Q: The target is a GLPGLI family protein from Chryseobacterium.

Target sequence: MNTGTIILVFITTLLFYGSSKGQKAEEYLSYYQFGLCDSPQIITLKHHKDDTYSATINTHLKKKGTQLEILSETTLYPGTARKMILKLKEAGIDSVNEAYNDEGMAYLDGDALTLQLLRNGKIESFTFPELYPSDQQKMETTPLRLKVQNWLKIIDHEENLKKHFSDVKKGLKRGTYCYDVGINTICFKKK

Starting minibinder: MSRSSRRRITLIAEVEPASDDRILVTISGGNRPPIEVELPADASVDDIRELLSIARHVDRLLSA

In silico complex, binder last:
Amino acid sequence: MNTGTIILVFITTLLFYGSSKGQKAEEYLSYYQFGLCDSPQIITLKHHKDDTYSATINTHLKKKGTQLEILSETTLYPGTARKMILKLKEAGIDSVNEAYNDEGMAYLDGDALTLQLLRNGKIESFTFPELYPSDQQKMETTPLRLKVQNWLKIIDHEENLKKHFSDVKKGLKRGTYCYDVGINTICFKKK
Amino acid sequence: MSRSSRRRITLIAEVEPASDDRILVTISGGNRPPIEVELPADASVDDIRELLSIARHVDRLLSA
């Protein structure tokens, strides 16, 4: 009986957002990873010790009614990766201090932006409930959330994240595909 | 700096069970026919991403 194997693969996939195997802090001058809200996309930005830059966008989907999983990886141009990292540093990403500051606003068990970054030789993790690029929602009202929203805008300006996900969908075979958003599962049909 | 490092590339891994202890990973999206690789069933997402990295480097070499 392979029910436990299917659940394990699914759970391992879901846990990928908050964990990085091979924390190789010694390999990078800078490392950033964003797990997006309302999206199966993970953006990883790296400034390597040899002064090269890299960036990837990973998208993970499961085909409904099957055991098939889709892992898409787009490797961006090094120049794009460099622009993103330099603009994020200019926007103060390396000084982030708090997981979130919602001024007492209650957030239901929902979607969250995750951020990992290399600081002081180790990977630090932050979580920001329900935070999107500013051109996709109203401007945030708290200082930290406004900064994080601007960091997402920087990434989205250099690589249109909605268009990228749309392009991933266009490459799929016919079927229904699902991904998790917080505790919910979102599905779409590729005709 | 190689020619492949200047290209924006999307690769897709289709992952499915092959047996109780193996998974089949089919990699496509490059300028080459799809590549099929079997991995242990306990392979992580990171292991599959490493396989995608290797496939990207192979695609670069074959394009030279």

A: All structures and binding effects here come from computation, not measurement.

Q: What happens in the first trial, with the binder replacements P17Q and D46Y?

A: Pro17, on the binder's first strand, rests against target Gln67, while Asp46, in its helix, grazes target Phe16. Predicted affinity decreases sharply, so the starting design remains the reference, the design to beat. No reliable pose emerges, and neither replacement can be blamed individually.

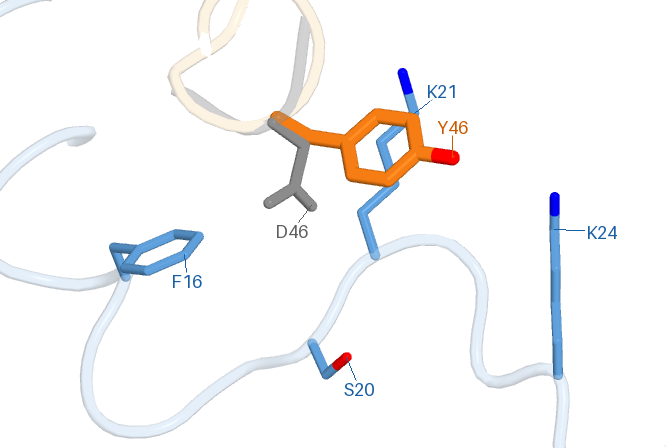
D46Y overlaid on the earlier pose, with the old side chain gray, the new one orange, and target Phe16, Ser20, Lys21 and Lys24 blue. In every panel, a dashed line is a polar contact in that particular model; a bond that most other predictions lack is treated as absent in the text.

Q: What about E14D with D46N?

A: Besides Asp46, this alters first-strand Glu14, which lies against target Ile70 and forms a salt bridge with target Lys173. The variant is a far poorer predicted binder and cannot be placed confidently. The shorter aspartate might not reach those partners, but both trials so far also remove Asp46, leaving the cause open.

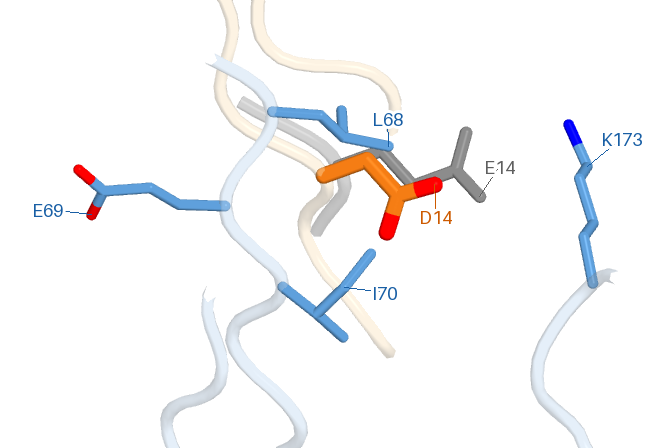
E14D overlaid on the earlier pose, near target Ile70 and Lys173.

Q: How does T10H fare?

A: Thr10, on the first strand, hydrogen-bonds to target Thr74. The replacement is predicted to be damaging. Histidine keeps that bond and adds packing there, but binder Arg8 loses contact with target Leu76, suggesting that the ring disturbs the neighboring loop.

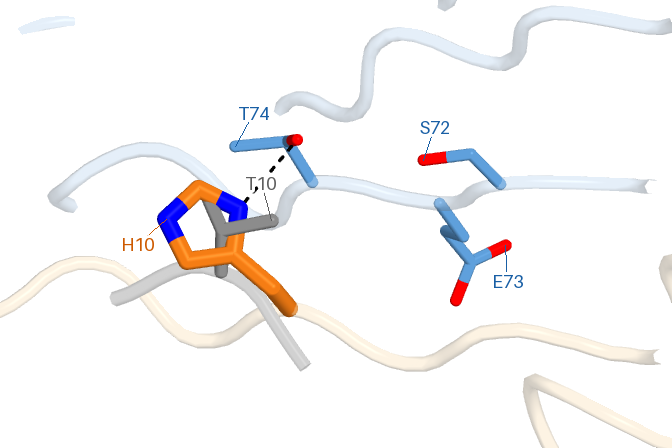
T10H beside target Ser72, Glu73 and Thr74.

Q: And R6G?

A: Arg6, in the loop before the first strand, only brushes target Tyr77. Predicted affinity increases, and this becomes the reference. Glycine lightly touches target Tyr77 and Pro78, which explains little; its flexibility may help the loop settle.

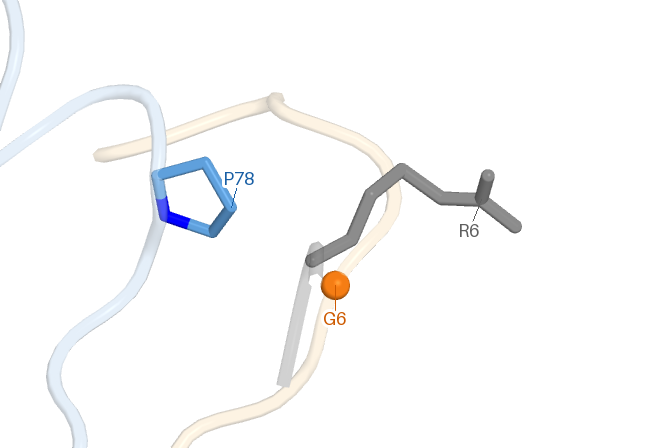
R6G near target Pro78, with the old binder overlaid on the new pose.

Q: What does I9V do?

A: Ile9, on the first strand, makes a backbone hydrogen bond with target Thr75. Valine is predicted to be tolerated, without displacing the reference. The bond persists, so the extra carbon of isoleucine probably matters little.

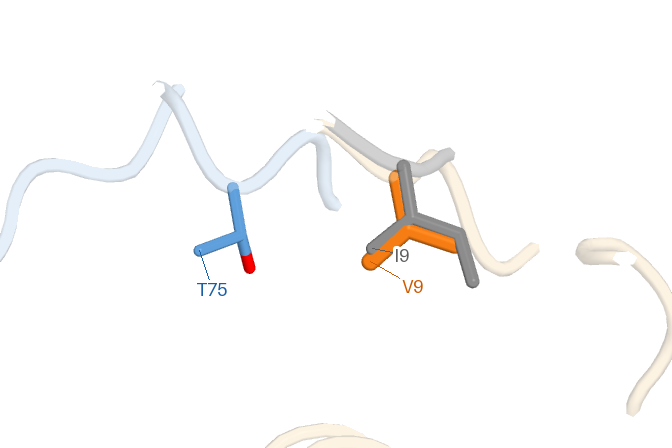
I9V opposite target Thr75.

Q: What about I35L?

A: Ile35, on the binder's third strand, has no steady partner on the target. Predicted affinity is about unchanged, and the reference stands. Leucine finds no partner either, although the pose shifts and binder Arg56 loses its salt bridge to target Glu73.

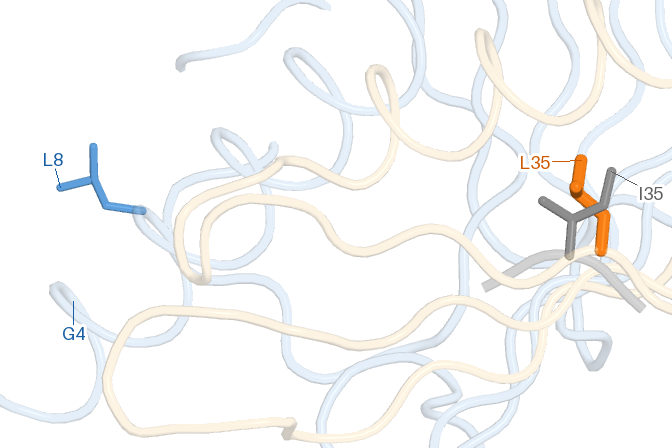
I35L with target Gly4 and Leu8.

Q: How do I12M and A13T do together?

A: Both sit on the first strand: Ile12 skims target Ile70, Leu71 and Ser72, and Ala13 pairs with the backbone of Leu71. The result is a poorer predicted binder. Met12 packs against target Ile70 and Leu172, and Thr13 keeps the backbone bond, but the pose moves. Despite new contacts farther along the strand, binder Glu14 leaves target Ile70, and binder Val45 and Ile48 leave target Leu71. Branched threonine may crowd that spot, though this trial does not isolate it.

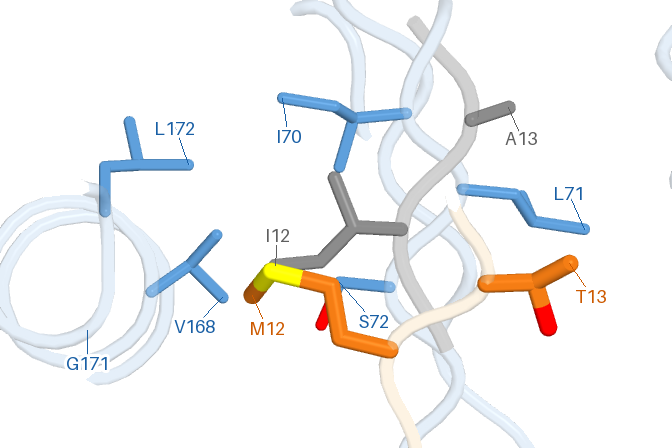
I12M and A13T near target Ile70, Leu71 and Leu172.

Q: What comes of E50Y?

A: Glu50, in the binder's helix, makes no lasting target contact. Tyrosine is predicted to be tolerated and is not kept. Its ring meets target Phe16, but that added packing apparently brings no net benefit.

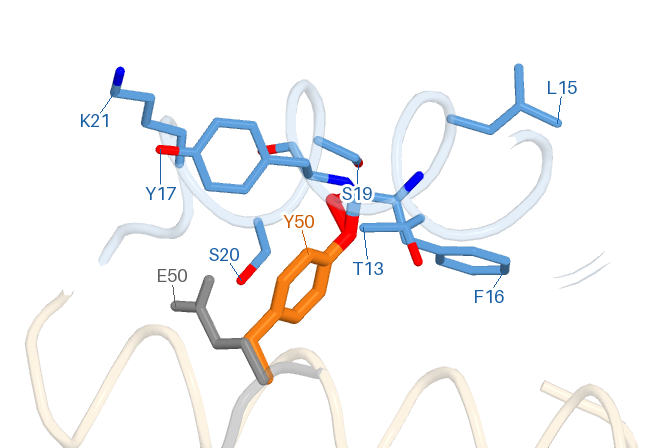
E50Y near target Leu15, Phe16 and Lys21.

Q: And S4V?

A: Ser4, in the binder's opening loop, grazes target Pro78 and Gly79. Predicted affinity stays about level, so serine remains. Valine has no steady contact, suggesting it finds no hydrophobic partner. The pose shifts, and binder Arg56 again loses its salt bridge.

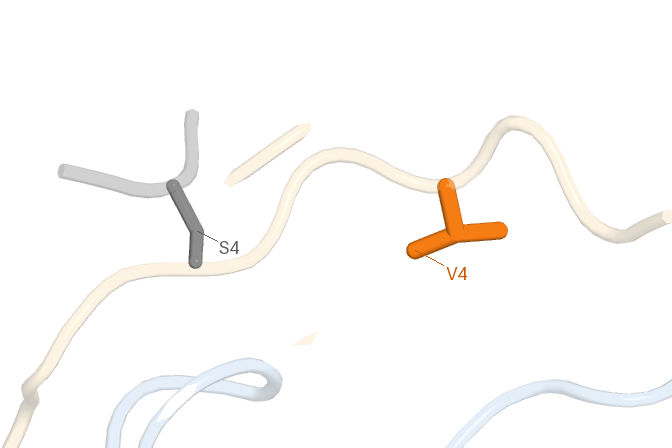
S4V with the old binder overlaid on the new pose and no target residue close enough to draw.

Q: What happens with E14M and L52I?

A: Binder Glu14 contacts target Ile70 and Lys173, while Leu52, in the binder's helix, leans on target Glu73. The pair is predicted to be tolerated, leaving the reference in place. Met14 gives up the Lys173 salt bridge but lies against target Leu68 and Ile70, and Ile52 still meets Glu73. Elsewhere, binder Glu50 reaches target Lys21, while binder Val45 loses its packing and Arg56 its salt bridge. Gains and losses may cancel.

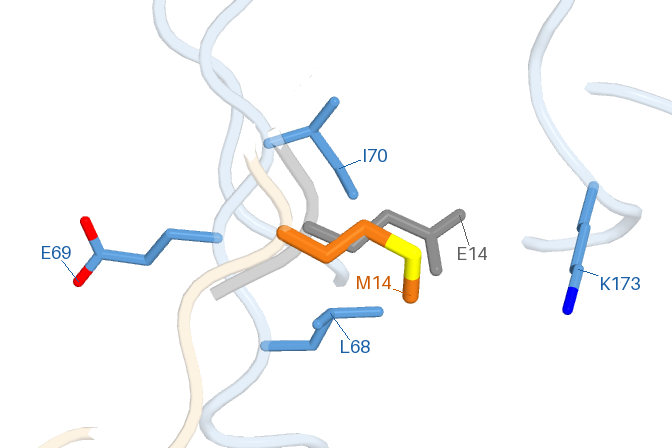
E14M beside target Leu68, Ile70 and Lys173.

Q: What about D47L?

A: Asp47, in the binder's helix, forms a salt bridge with target Lys21 in the starting design but has no stable contact in the reference. The variant is neither a better nor a poorer predicted binder and is set aside. Leucine also goes unpartnered, which may be why. In a shifted pose, binder Leu52 reaches target Leu71, and binder Arg56 loses its salt bridge.

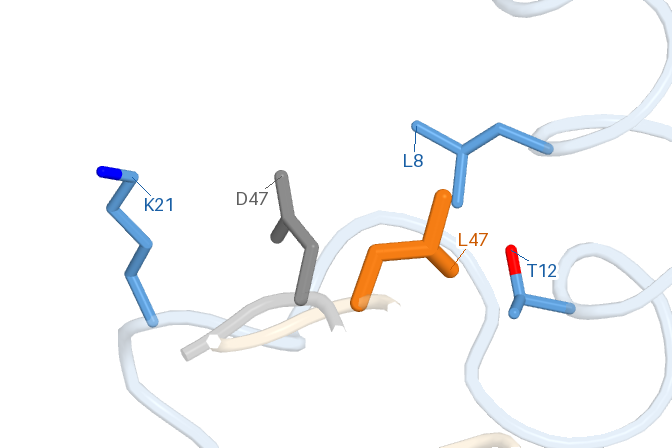
D47L with target Leu8, Thr12 and Lys21.

Q: How does I12R fare?

A: Binder Ile12 makes only glancing contact with target Ile70, Leu71 and Ser72. Arginine is predicted to be advantageous and enters the reference. It packs against target Ile70 and Gly171 and hydrogen-bonds to the backbone of target Val168 and Gly171. Its long reach and hydrogen-donating tip probably account for the gain, which comes even though binder Arg56 loses its salt bridge.

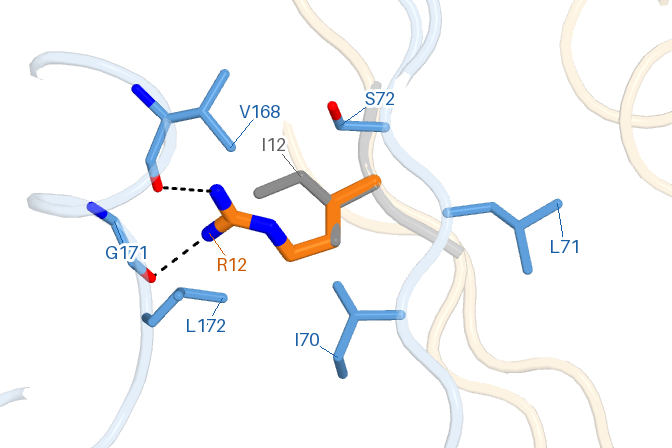
I12R near target Ile70, Val168 and Gly171.

Q: And E38D with S53P?

A: Glu38, on the binder's third strand, has no regular target contact; Ser53, in its helix, brushes target Glu73. Predicted affinity decreases. The new residues behave much like the old, and binder Glu50 gains a salt bridge to target Lys21, so contacts do not explain the loss. Proline lacks the backbone hydrogen a helix needs and is a plausible but unproven cause.

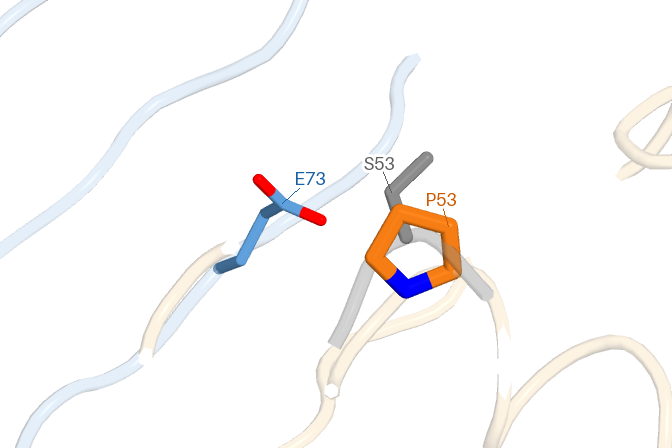
S53P beside target Glu73.

Q: What does A13I do?

A: Binder Ala13 hydrogen-bonds to target Leu71, backbone to backbone. This replacement is predicted to be damaging. Isoleucine keeps the bond and adds packing against Leu71, but the pose shifts, and binder Val45 and Arg56 stop packing against target Leu71 and Thr75, respectively. Binder Glu16 reaches target Leu68 and Arg56 regains its salt bridge, apparently without compensating. As with threonine, extra bulk here may push the binder's helix out of position.

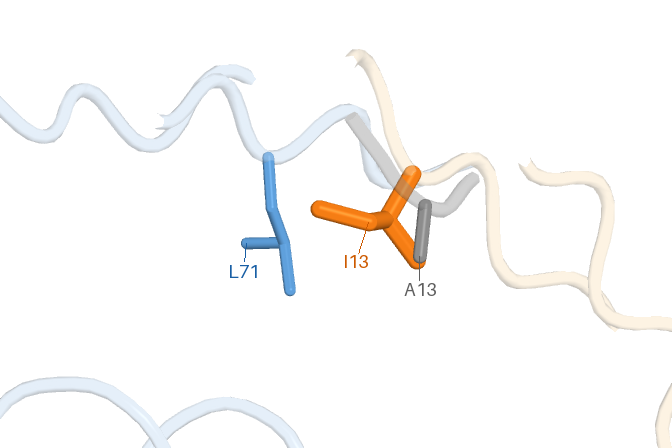
A13I beside target Leu71, with the old binder overlaid on the new pose.

Q: What about R12T with R49F?

A: Binder Arg12 engages target Ile70, Val168 and Gly171, and Arg49, in the binder's helix, rests on target Asn58. This is a better predicted binder, and both replacements pass into the reference. Thr12 merely skims the target strand, whereas Phe49 covers target Asn58 and Leu71, which binder Val45 no longer packs against. Laying an aromatic ring on leucine may outweigh the lost hydrogen bonds, but neither replacement is tested alone.

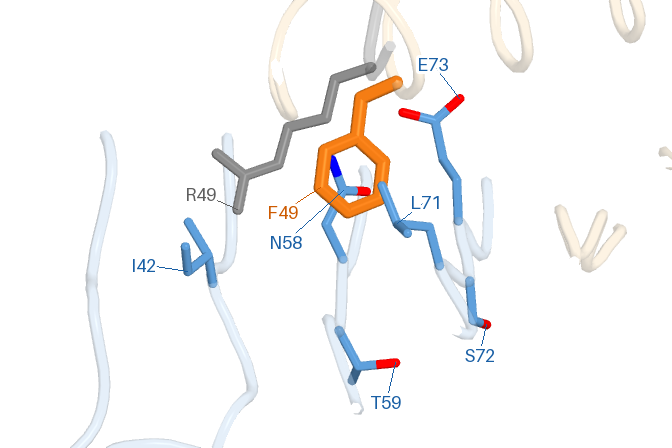
R49F near target Ile42, Asn58 and Leu71.

Q: What comes of R7E?

A: Arg7, in the binder's opening loop, lightly touches target Thr75 and Tyr77. Predicted affinity hardly moves, so the reference keeps arginine. Glutamate makes the same faint contacts, suggesting charge matters little here.

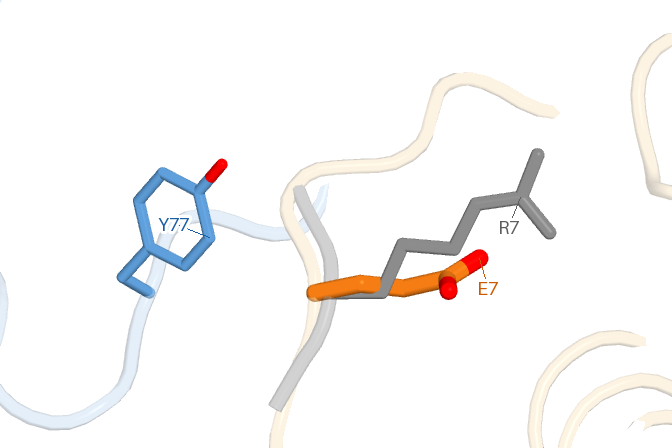
R7E near target Tyr77.

Q: And A13I with E14R?

A: Binder Ala13 pairs with target Leu71, and binder Glu14 lies against target Ile70. Predicted affinity decreases greatly. Ile13 again bonds to and packs against Leu71 in a shifted pose, while Arg14 meets target Leu68 and Ile70 but brings positive charge close to target Lys173. Binder Ile48 loses Leu71, and binder Arg56 trades its hold on target Thr75 for the Glu73 salt bridge. Charge repulsion plausibly compounds the crowding at position 13.

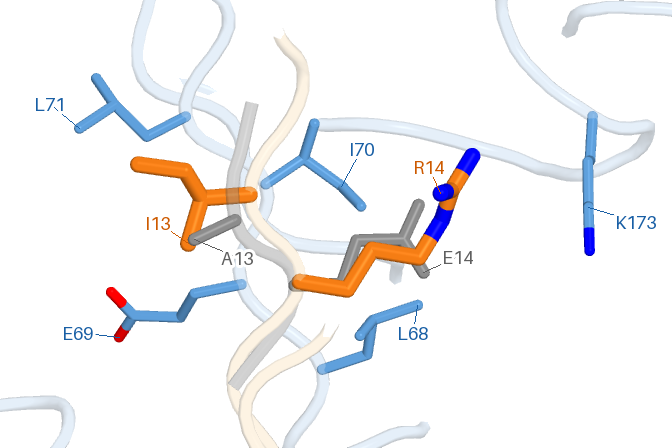
E14R and A13I near target Leu68, Ile70, Leu71 and Lys173, with the old binder overlaid on the new pose.

Q: Which design comes out best overall?

A: The one carrying R6G, I12T and R49F relative to the start. It is a far better predicted binder than the starting design, with a confidently modelled interface.

Final sequence: MSRSSGRRITLTAEVEPASDDRILVTISGGNRPPIEVELPADASVDDIFELLSIARHVDRLLSA

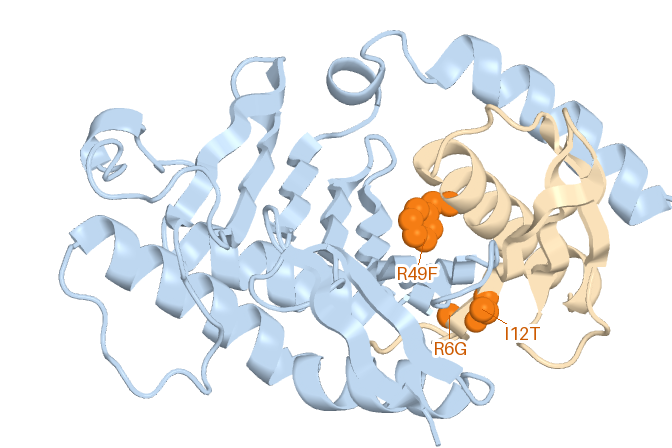
The final complex, with the target pale blue, the binder pale orange and side chains that differ from the start as orange spheres.

Q: What does this target want from a binder?

A: The predictions favor strand pairing, with binder positions 9, 11, 13 and 15 bonding to the backbone of target Thr75, Glu73, Leu71 and Glu69. Along that binder strand, they accept isoleucine or valine at 9, prefer threonine to histidine at 10, and favor small alanine at 13. Arginine beats isoleucine at 12, though threonine serves alongside Phe49. Position 14 suits glutamate or, in a paired replacement, methionine against target Ile70.

In the favored model, the binder's helix covers target Leu71 with hydrophobic Ile48 and Phe49, meets target Glu73 with Leu52, and holds target Thr75 with Arg56. The binder's loop has glycine at 6 and sets positive Arg8 against target Glu159.

The predictions disfavor bulk at binder position 13. Less certainly, because the evidence comes from paired replacements, they disfavor arginine or aspartate at 14, proline within the helix, and replacing Pro17 or Asp46.